# Side-chain swaps in a minibinder against a transketolase C-terminal domain protein

The starting design was a helical, 73-residue minibinder that laid its second and third helices against a bacterial transketolase C-terminal domain-containing protein.

Target sequence: MGSARIVREGTDVTLISYGSSVATCLEAAGIAAAEGRSVQVIDVRTLTPIDDATITAAVRGTGRAVVVAEAPGYASVASEIQSRVFERCFEFLEAPVRKVTGFDTPFAPPKFEHWYLPDADRVLDAIDTLHWLDEHGEEA

Starting binder: SDWVKEYAELVADEMERRGGFNPEMAELAKRYLRRAEGDEFDKALRALIRMARAAGISDEVLGRLAERAWENR

Modelled complex:
């Protein structure tokens, strides 16, 4: 029985992660908290099947989501999760669902396989693009 | 009415043009809005407009898209 787990509670945005990206998302969430943003992190855990119920409930609660996964990602699970979340959460979204992957390069040398994994800065950049408005239409 | 559904599709296309939606998201948004009815459509359209504003699309642009949809009736 595979179930997604909320590994960090938050109210402002949900990071949807699996595998090696879970640690990256937790690092980014800690940094974002120091900046005043409450970041929820989900570990998807199993992909066969994807736990849509848990993921949907979490994203509907924050209204903002970023899928974080390693490259090469164009045929990847990340795009599948992004599409599922977008469609199932559509009415609740405050911003488009974003996807962060590592660098998509077919020519990475063996010592640079980390290029396929995003780092916390790229996750934080994606969070920043989610257009945070206050009640006066100004960025907080 | 049918013109409001066209308006929704124009907004999804504008989101794609501006990079707020990738092509897959634009297609999913259009399909969602096409099948939604009544109150469900109203909620979906409000969500689309919210996302468009979050992506930086101005109310002036949204208004021009609405005028274009109306003229195409």
């Amino acid at each position: 029985m595979g179930s997604a787990r909320i590994v960090r509670e938050g109210t402002d945005v949900t990071l949807i992660s699996y595998g090696s990206s879970v640690a990256t998302c937790l690092e980014a969430a800690g940094i974002a908290a120091a900046e005043g943003r409450s970041v929820q992190v989900i570990d998807v855990r199993t992909l066969t099947p994807i736990d849509d119920a848990t993921i949907t409930a979490a994203v509907r609660g924050t209204g903002r989501a970023v899928v974080v996964a390693e490259a090469p990602g164009y045929a990847s699970v990340a795009s599948e999760i992004q599409s599922r979340v977008f469609e199932r959460c559509f009415e609740f979204l405050e911003a488009p669902v974003r996807k962060v992957t590592g660098f998509d390069t077919p020519f990475a040398p063996p010592k640079f396989e980390h290029w396929y994994l995003p780092d916390a800065d790229r996750v934080l950049d994606a969070i920043d693009t989610l257009h945070w408005l206050d009640e006066h239409g100004e960025e907080a | 009415s049918d013109w409001v559904k066209e308006y929704a599709e124009l907004v999804a296309d504008e989101m794609e043009r501006r990079g707020g939606f990738n092509p897959e998201m634009a297609e999913l948004a259009k399909r969602y809005l096409r099948r939604a009815e009544g109150d469900e459509f109203d909620k979906a359209l409000r969500a689309l407009i919210r996302m468009a504003r979050a992506a930086g699309i101005s109310d002036e642009v949204l208004g021009r898209l609405a005028e274009r949809a109306w003229e195409n009736r």

The site centered on two phenylalanines of a target helix, F86 and F90. Binder residues F21, M25 and L28 gathered around F86; Y32, L33, A44, A47 and L48 surrounded F90; and A29 and M51 touched both. The target's E87, E91 and E94 formed an acidic rim, while its loop residues L93, A95 and P96 extended the nonpolar surface. Throughout, residues numbered above 73 belong to the target.

All structures and binding changes were computational predictions, with nothing measured at the bench. Each variant was made from the best design so far, called the template.

## F21W/E40N/A47N

In the binder, F21 rested on target F86 and P96, E40 sat near the like-charged E91, and A47 lay against F90 and E91. Predicted binding was greatly reduced, and the variant could not be placed reliably. Any relief of charge repulsion was perhaps outweighed by extra bulk at 21 or a polar amide beside F90.

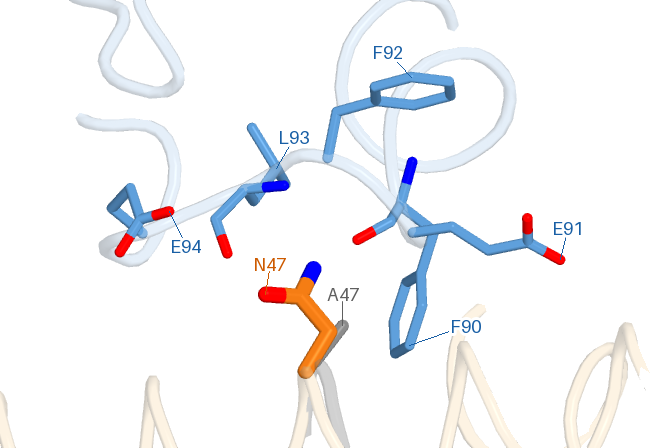
A47N overlaid on the template's pose, with the old side chain gray, the new one orange and target residues F90 to E94 blue. Here and below, any dashes link polar atoms that lie close in one sampled model; the text follows the consensus of the predictions, so the two can differ.

## A44L

The methyl group of binder A44 touched target F90. With leucine there, predicted binding was reduced. L44 still met F90, but binder Y32 traded its E91 contacts for a hydrogen bond to the E87 backbone, and L28 left S83. The larger side chain probably nudged its neighbors out of position.

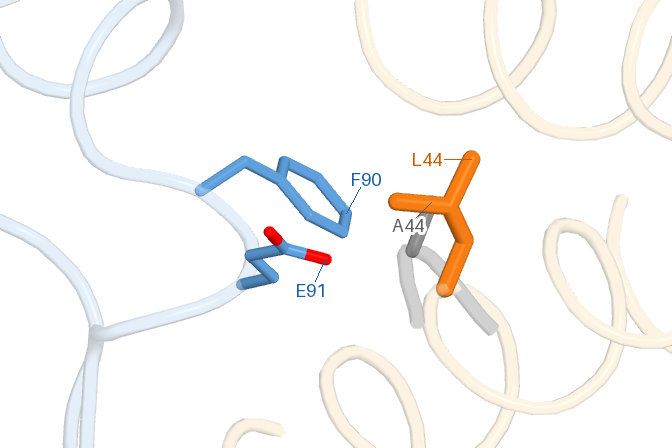
A44L beside target F90 and E91.

## E24V/Y32F

Binder E24 hydrogen-bonded to target S83, while Y32 lay against F90 and E91 and hydrogen-bonded to the latter. Together the swaps reduced predicted binding. F32 preserved the ring packing, but V24 only grazed S83 and both hydrogen bonds were gone. Either loss could have contributed.

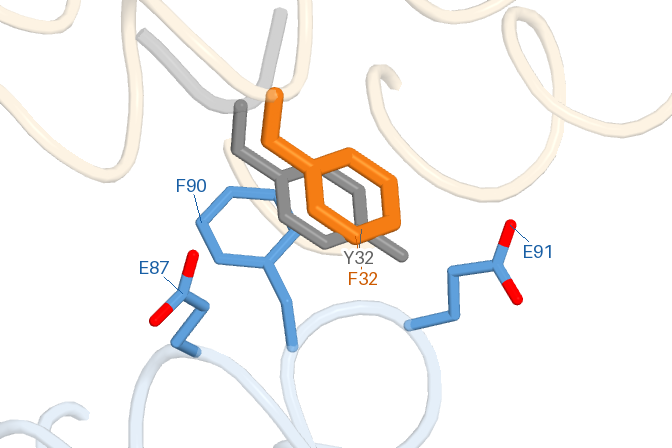
Y32F with target E87, F90 and E91.

## N22W

N22, in a binder loop, made only glancing contact with target Q82. Tryptophan sharply reduced predicted binding and left no dependable binding mode. Although the asparagine touched so little, its position may have lacked room for an indole, or the loop may have needed a small polar residue to hold its shape.

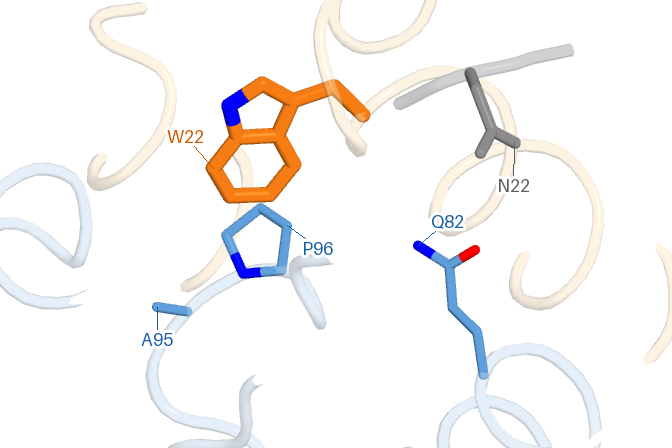
N22W superimposed on the template's pose, near target Q82, A95 and P96.

## A54F

On the binder's third helix, A54 contacted target A95 and H131. Predicted binding was reduced by the swap. F54 kept A95 and exchanged H131 for T129, L130, W132 and L133. Reaching more residues did not help, possibly because accommodating the ring disturbed the fit against this end of the target.

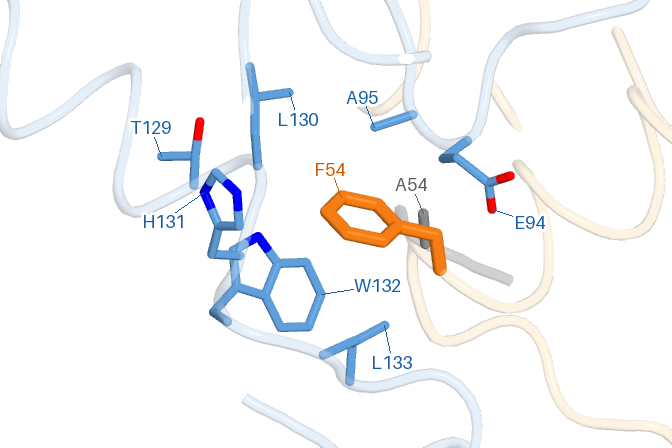
A54F among target E94, A95 and T129 to L133.

## G20E/E24Q/R50A

Binder G20 brushed target P96, and E24 hydrogen-bonded to S83. R50 formed a salt bridge with E94 and hydrogen bonds to the backbone of E91 and L93. This combination reduced predicted binding. E20 gained a salt bridge to R98, Q24 retained the S83 bond, and A50 merely touched E94. Elsewhere, binder F21 lost P96, L28 shifted from S83 to E87, and R35 lost its E87 salt bridge, so the cost may have been spread across the interface.

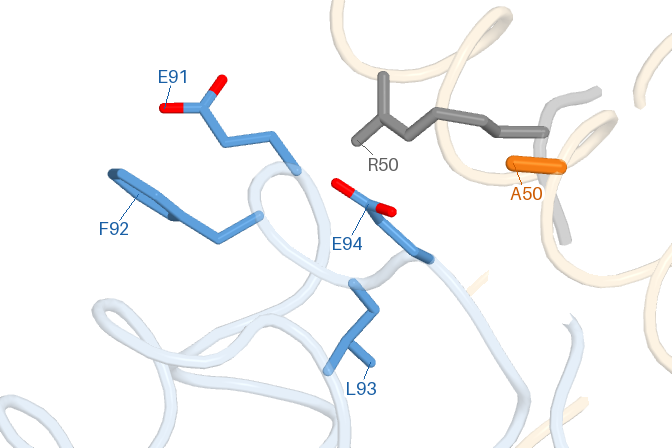
R50A facing target E91 to E94.

## A47Y/R53E

Binder A47 was tucked against target F90 and E91, whereas R53 scarcely reached H131. Predicted binding was severely reduced, with no trustworthy placement of the binder. Tyrosine may have overfilled the alanine's space, and another carboxylate may have suited this acidic surface poorly.

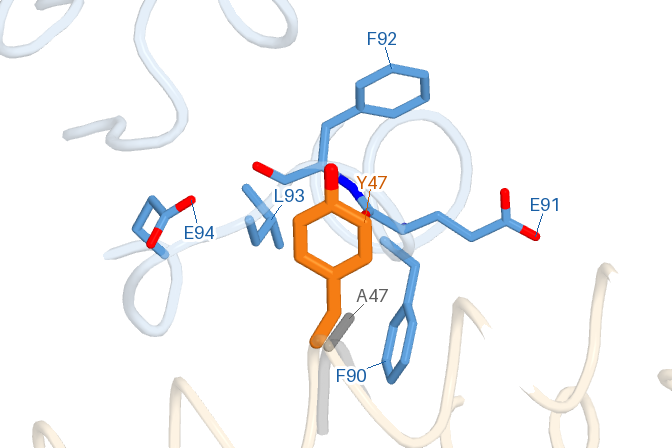
A47Y laid onto the template's pose, beside target F90 to E94.

## R50K

Binder R50 paired with target E94 and hydrogen-bonded to the E91 and L93 backbone. Lysine improved predicted binding, and this variant became the template. K50 leaned on E94 without the salt bridge or either hydrogen bond, so its contacts did not explain the gain. Conceivably, satisfying the arginine had constrained how the rest of the helix settled.

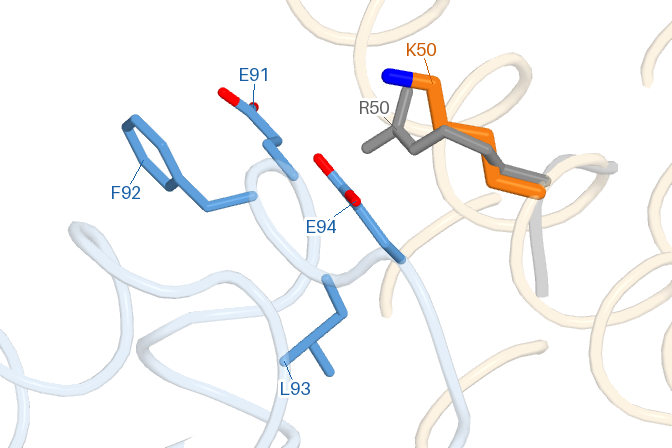
R50K alongside target E91, F92, L93 and E94.

## F21V/M51T

Binder F21 covered target F86 and P96, and M51 spanned F86, F90, L93, A95 and P96. With both swaps, predicted binding was greatly reduced. No convincing complex emerged. Two short, branched side chains probably could not fill the space occupied by an aromatic ring and a long, flexible methionine.

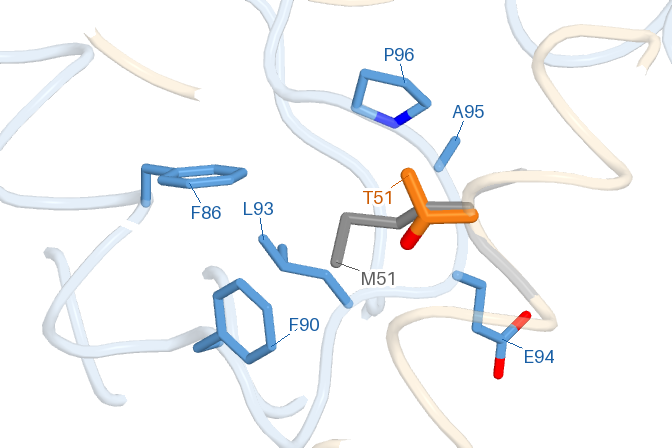
M51T overlaid on the template's pose, with target F86, F90 and L93 to P96.

## A29L/A47N/R53K

In the template, A29 touched target F86 and F90, A47 touched E91, and R53 skimmed L133. The variant showed a large reduction in predicted binding, and its position on the target was uncertain. Crowding at 29 was a plausible cause, as was asparagine at 47, now present in two poor variants but isolated in neither.

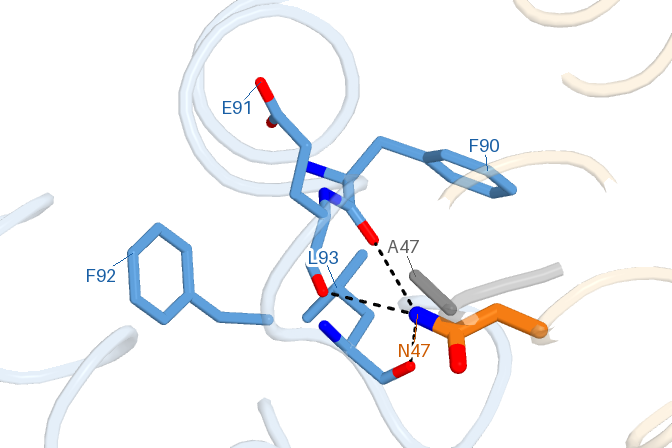
A47N near target F90 to L93.

## M25L/L48V

Binder M25 lay against target Q82 and F86, and L48 against F90. Predicted binding was strongly reduced, leaving no reliable pose to inspect. Both swaps preserved hydrophobic character, which suggested that length and branching mattered here. Valine's weaker preference for helices may have added to the cost.

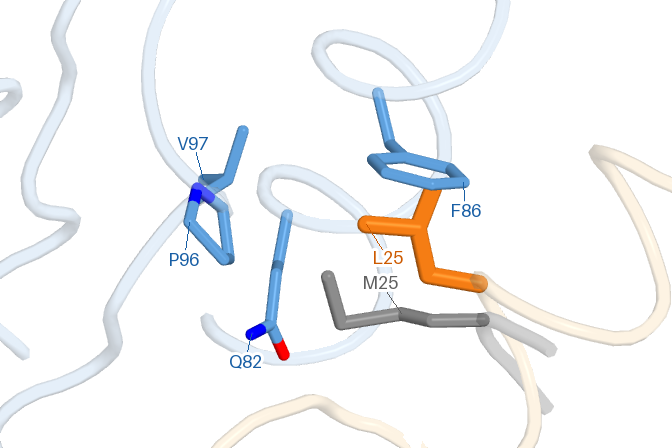
M25L superimposed on the template's pose, with target Q82, F86, P96 and V97.

## G20A/N22T

These binder loop residues sat at the fringe, G20 just reaching target P96 and R98, and N22 just reaching Q82. Predicted binding improved, and both swaps entered the template. A20 only brushed P96, and T22 stayed in faint contact with Q82. With no new contact to account for the gain, a stiffer loop around binder F21 was one possible explanation.

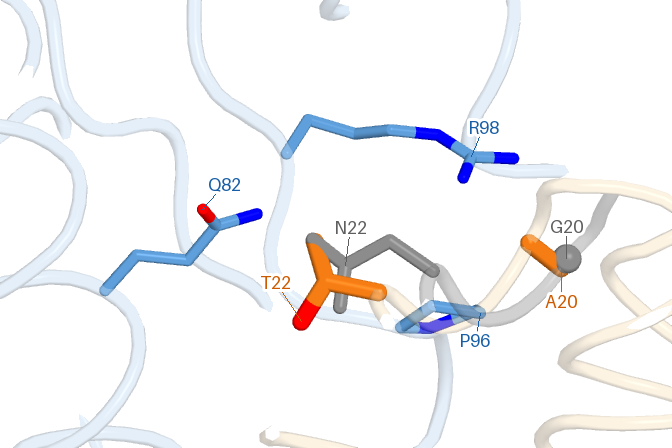
G20A and N22T with target Q82, P96 and R98.

## A20G/E24A/K50R

Binder A20 grazed target P96, E24 hydrogen-bonded to S83, and K50 rested on E94. Swapping all three reduced predicted binding. R50 recovered its salt bridge and backbone hydrogen bonds, and binder L33 and A47 gained contact with F90, but A24 could not bond to S83. That loss, or the reversal of two earlier swaps, presumably outweighed the added contacts.

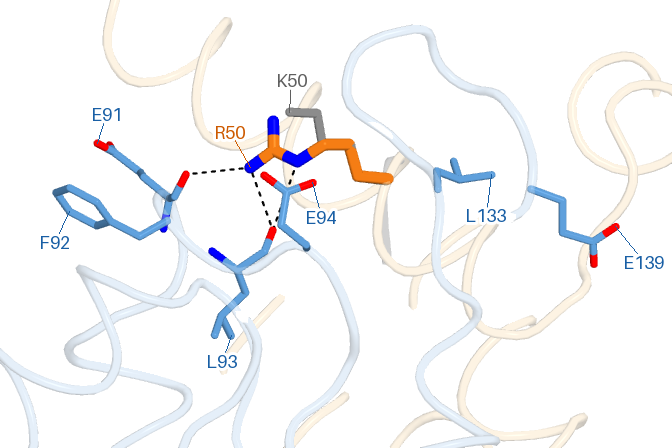
K50R with target E91 to E94, L133 and E139.

## A54L

By now, binder A54 rested on target A95 alone. Leucine reduced predicted binding by a wide margin. It added contacts with L130 and H131, and binder K50 gained a salt bridge to E94, but M25 moved from Q82 to P96 and M51 came off F86. As with phenylalanine, bulk at this edge seemed to compromise the overall fit.

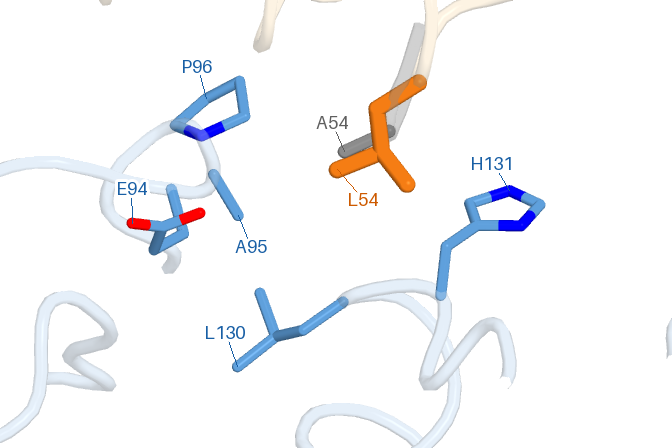
A54L among target E94 to P96, L130 and H131.

## F21Y/L28I/K43R

Binder F21 contacted target F86 and P96; L28 contacted S83, F86 and E87; and K43 lay against E91. The result was improved predicted binding and a new template. Y21 and I28 kept the same partners, while R43 added a salt bridge to E91 and binder L48 lost touch with F90. The new charge pair was an attractive explanation, though no swap was tested separately.

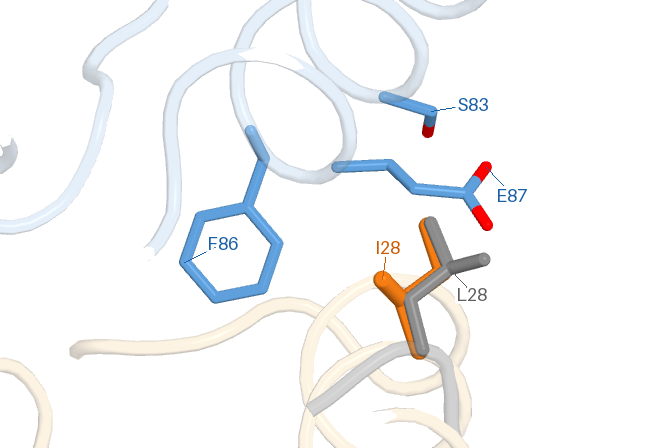
L28I against target S83, F86 and E87.

## I28N

Binder I28 stretched across target S83, F86 and E87. With asparagine, predicted binding was greatly reduced. N28 held only F86, and binder R31 lost its salt bridge to E87, although L48 regained F90. A polar amide probably made a poor cover for the phenylalanine, paying to shed water with little in return.

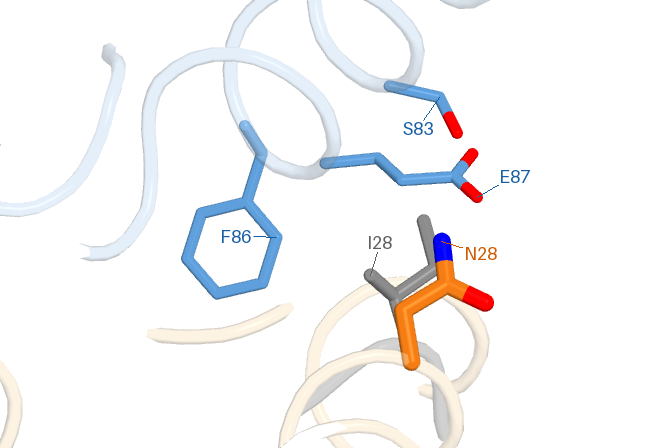
I28N with target S83, F86 and E87.

## S1D/M15I/Y32I

Binder S1 had no persistent target contact, M15 skimmed P96, and Y32 met F90 and hydrogen-bonded to E91. Predicted binding was essentially unchanged, so the template was retained. D1 and I15 remained peripheral. I32 kept F90 but lost E91, while binder A20 gained packing against P96 and L48 against F90. The tyrosine's hydrogen bond thus appeared dispensable, at least alongside these other changes.

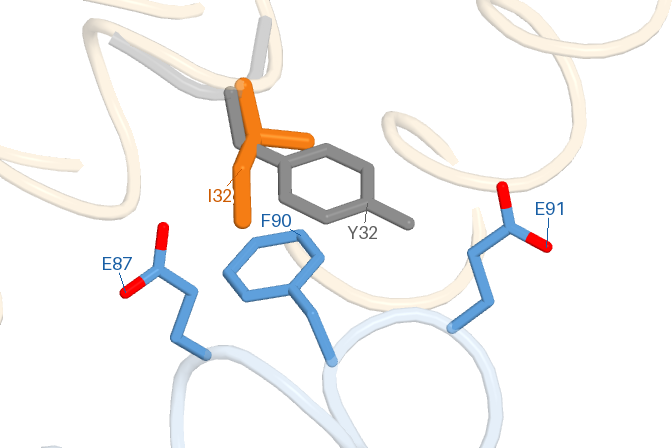
Y32I beside target E87, F90 and E91.

## The final design: G20A/F21Y/N22T/L28I/K43R/R50K

The best design was the F21Y/L28I/K43R variant, which also carried R50K and G20A/N22T. Its predicted binding was greatly improved over the start, and its interface was modelled with confidence.

Final binder: SDWVKEYAELVADEMERRGAYTPEMAEIAKRYLRRAEGDEFDRALRALIKMARAAGISDEVLGRLAERAWENR

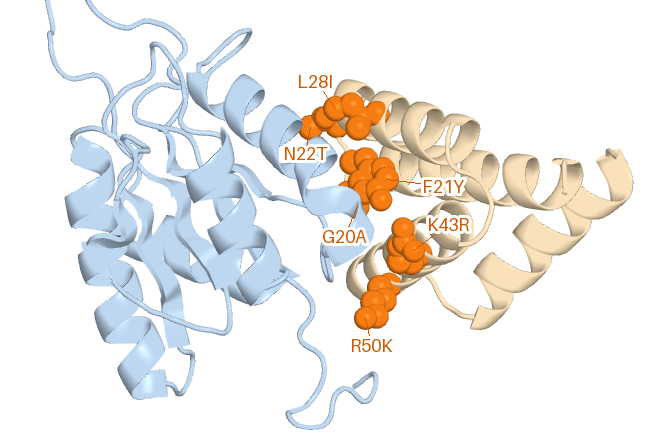
The final complex, with the target pale blue, the binder pale orange and side chains that differ from the start as orange spheres.

## What this target wants from a binder

The predictions favored a closely fitted nonpolar cover for target F86 and F90. On the binder, that meant phenylalanine or tyrosine at 21, methionines at 25 and 51, isoleucine or leucine at 28, hydrophobic side chains at 32 and 33, and alanines at 29, 44, 47 and 54. Single swaps supported the preferences at 28, 44 and 54; the others rested on combined swaps or modelled contacts.

Around the rim, the favored binder paired E24 with target S83, R31 with E87 and R43 with E91. It had lysine rather than arginine at 50, and compact loop residues at 20 and 22. The predictions argued against bulk at 22, 44 or 54, a polar amide at 28 and, less directly, reshaping the other side chains around the two phenylalanines. Extra contacts at the edge were of little predicted value when that central packing was disturbed.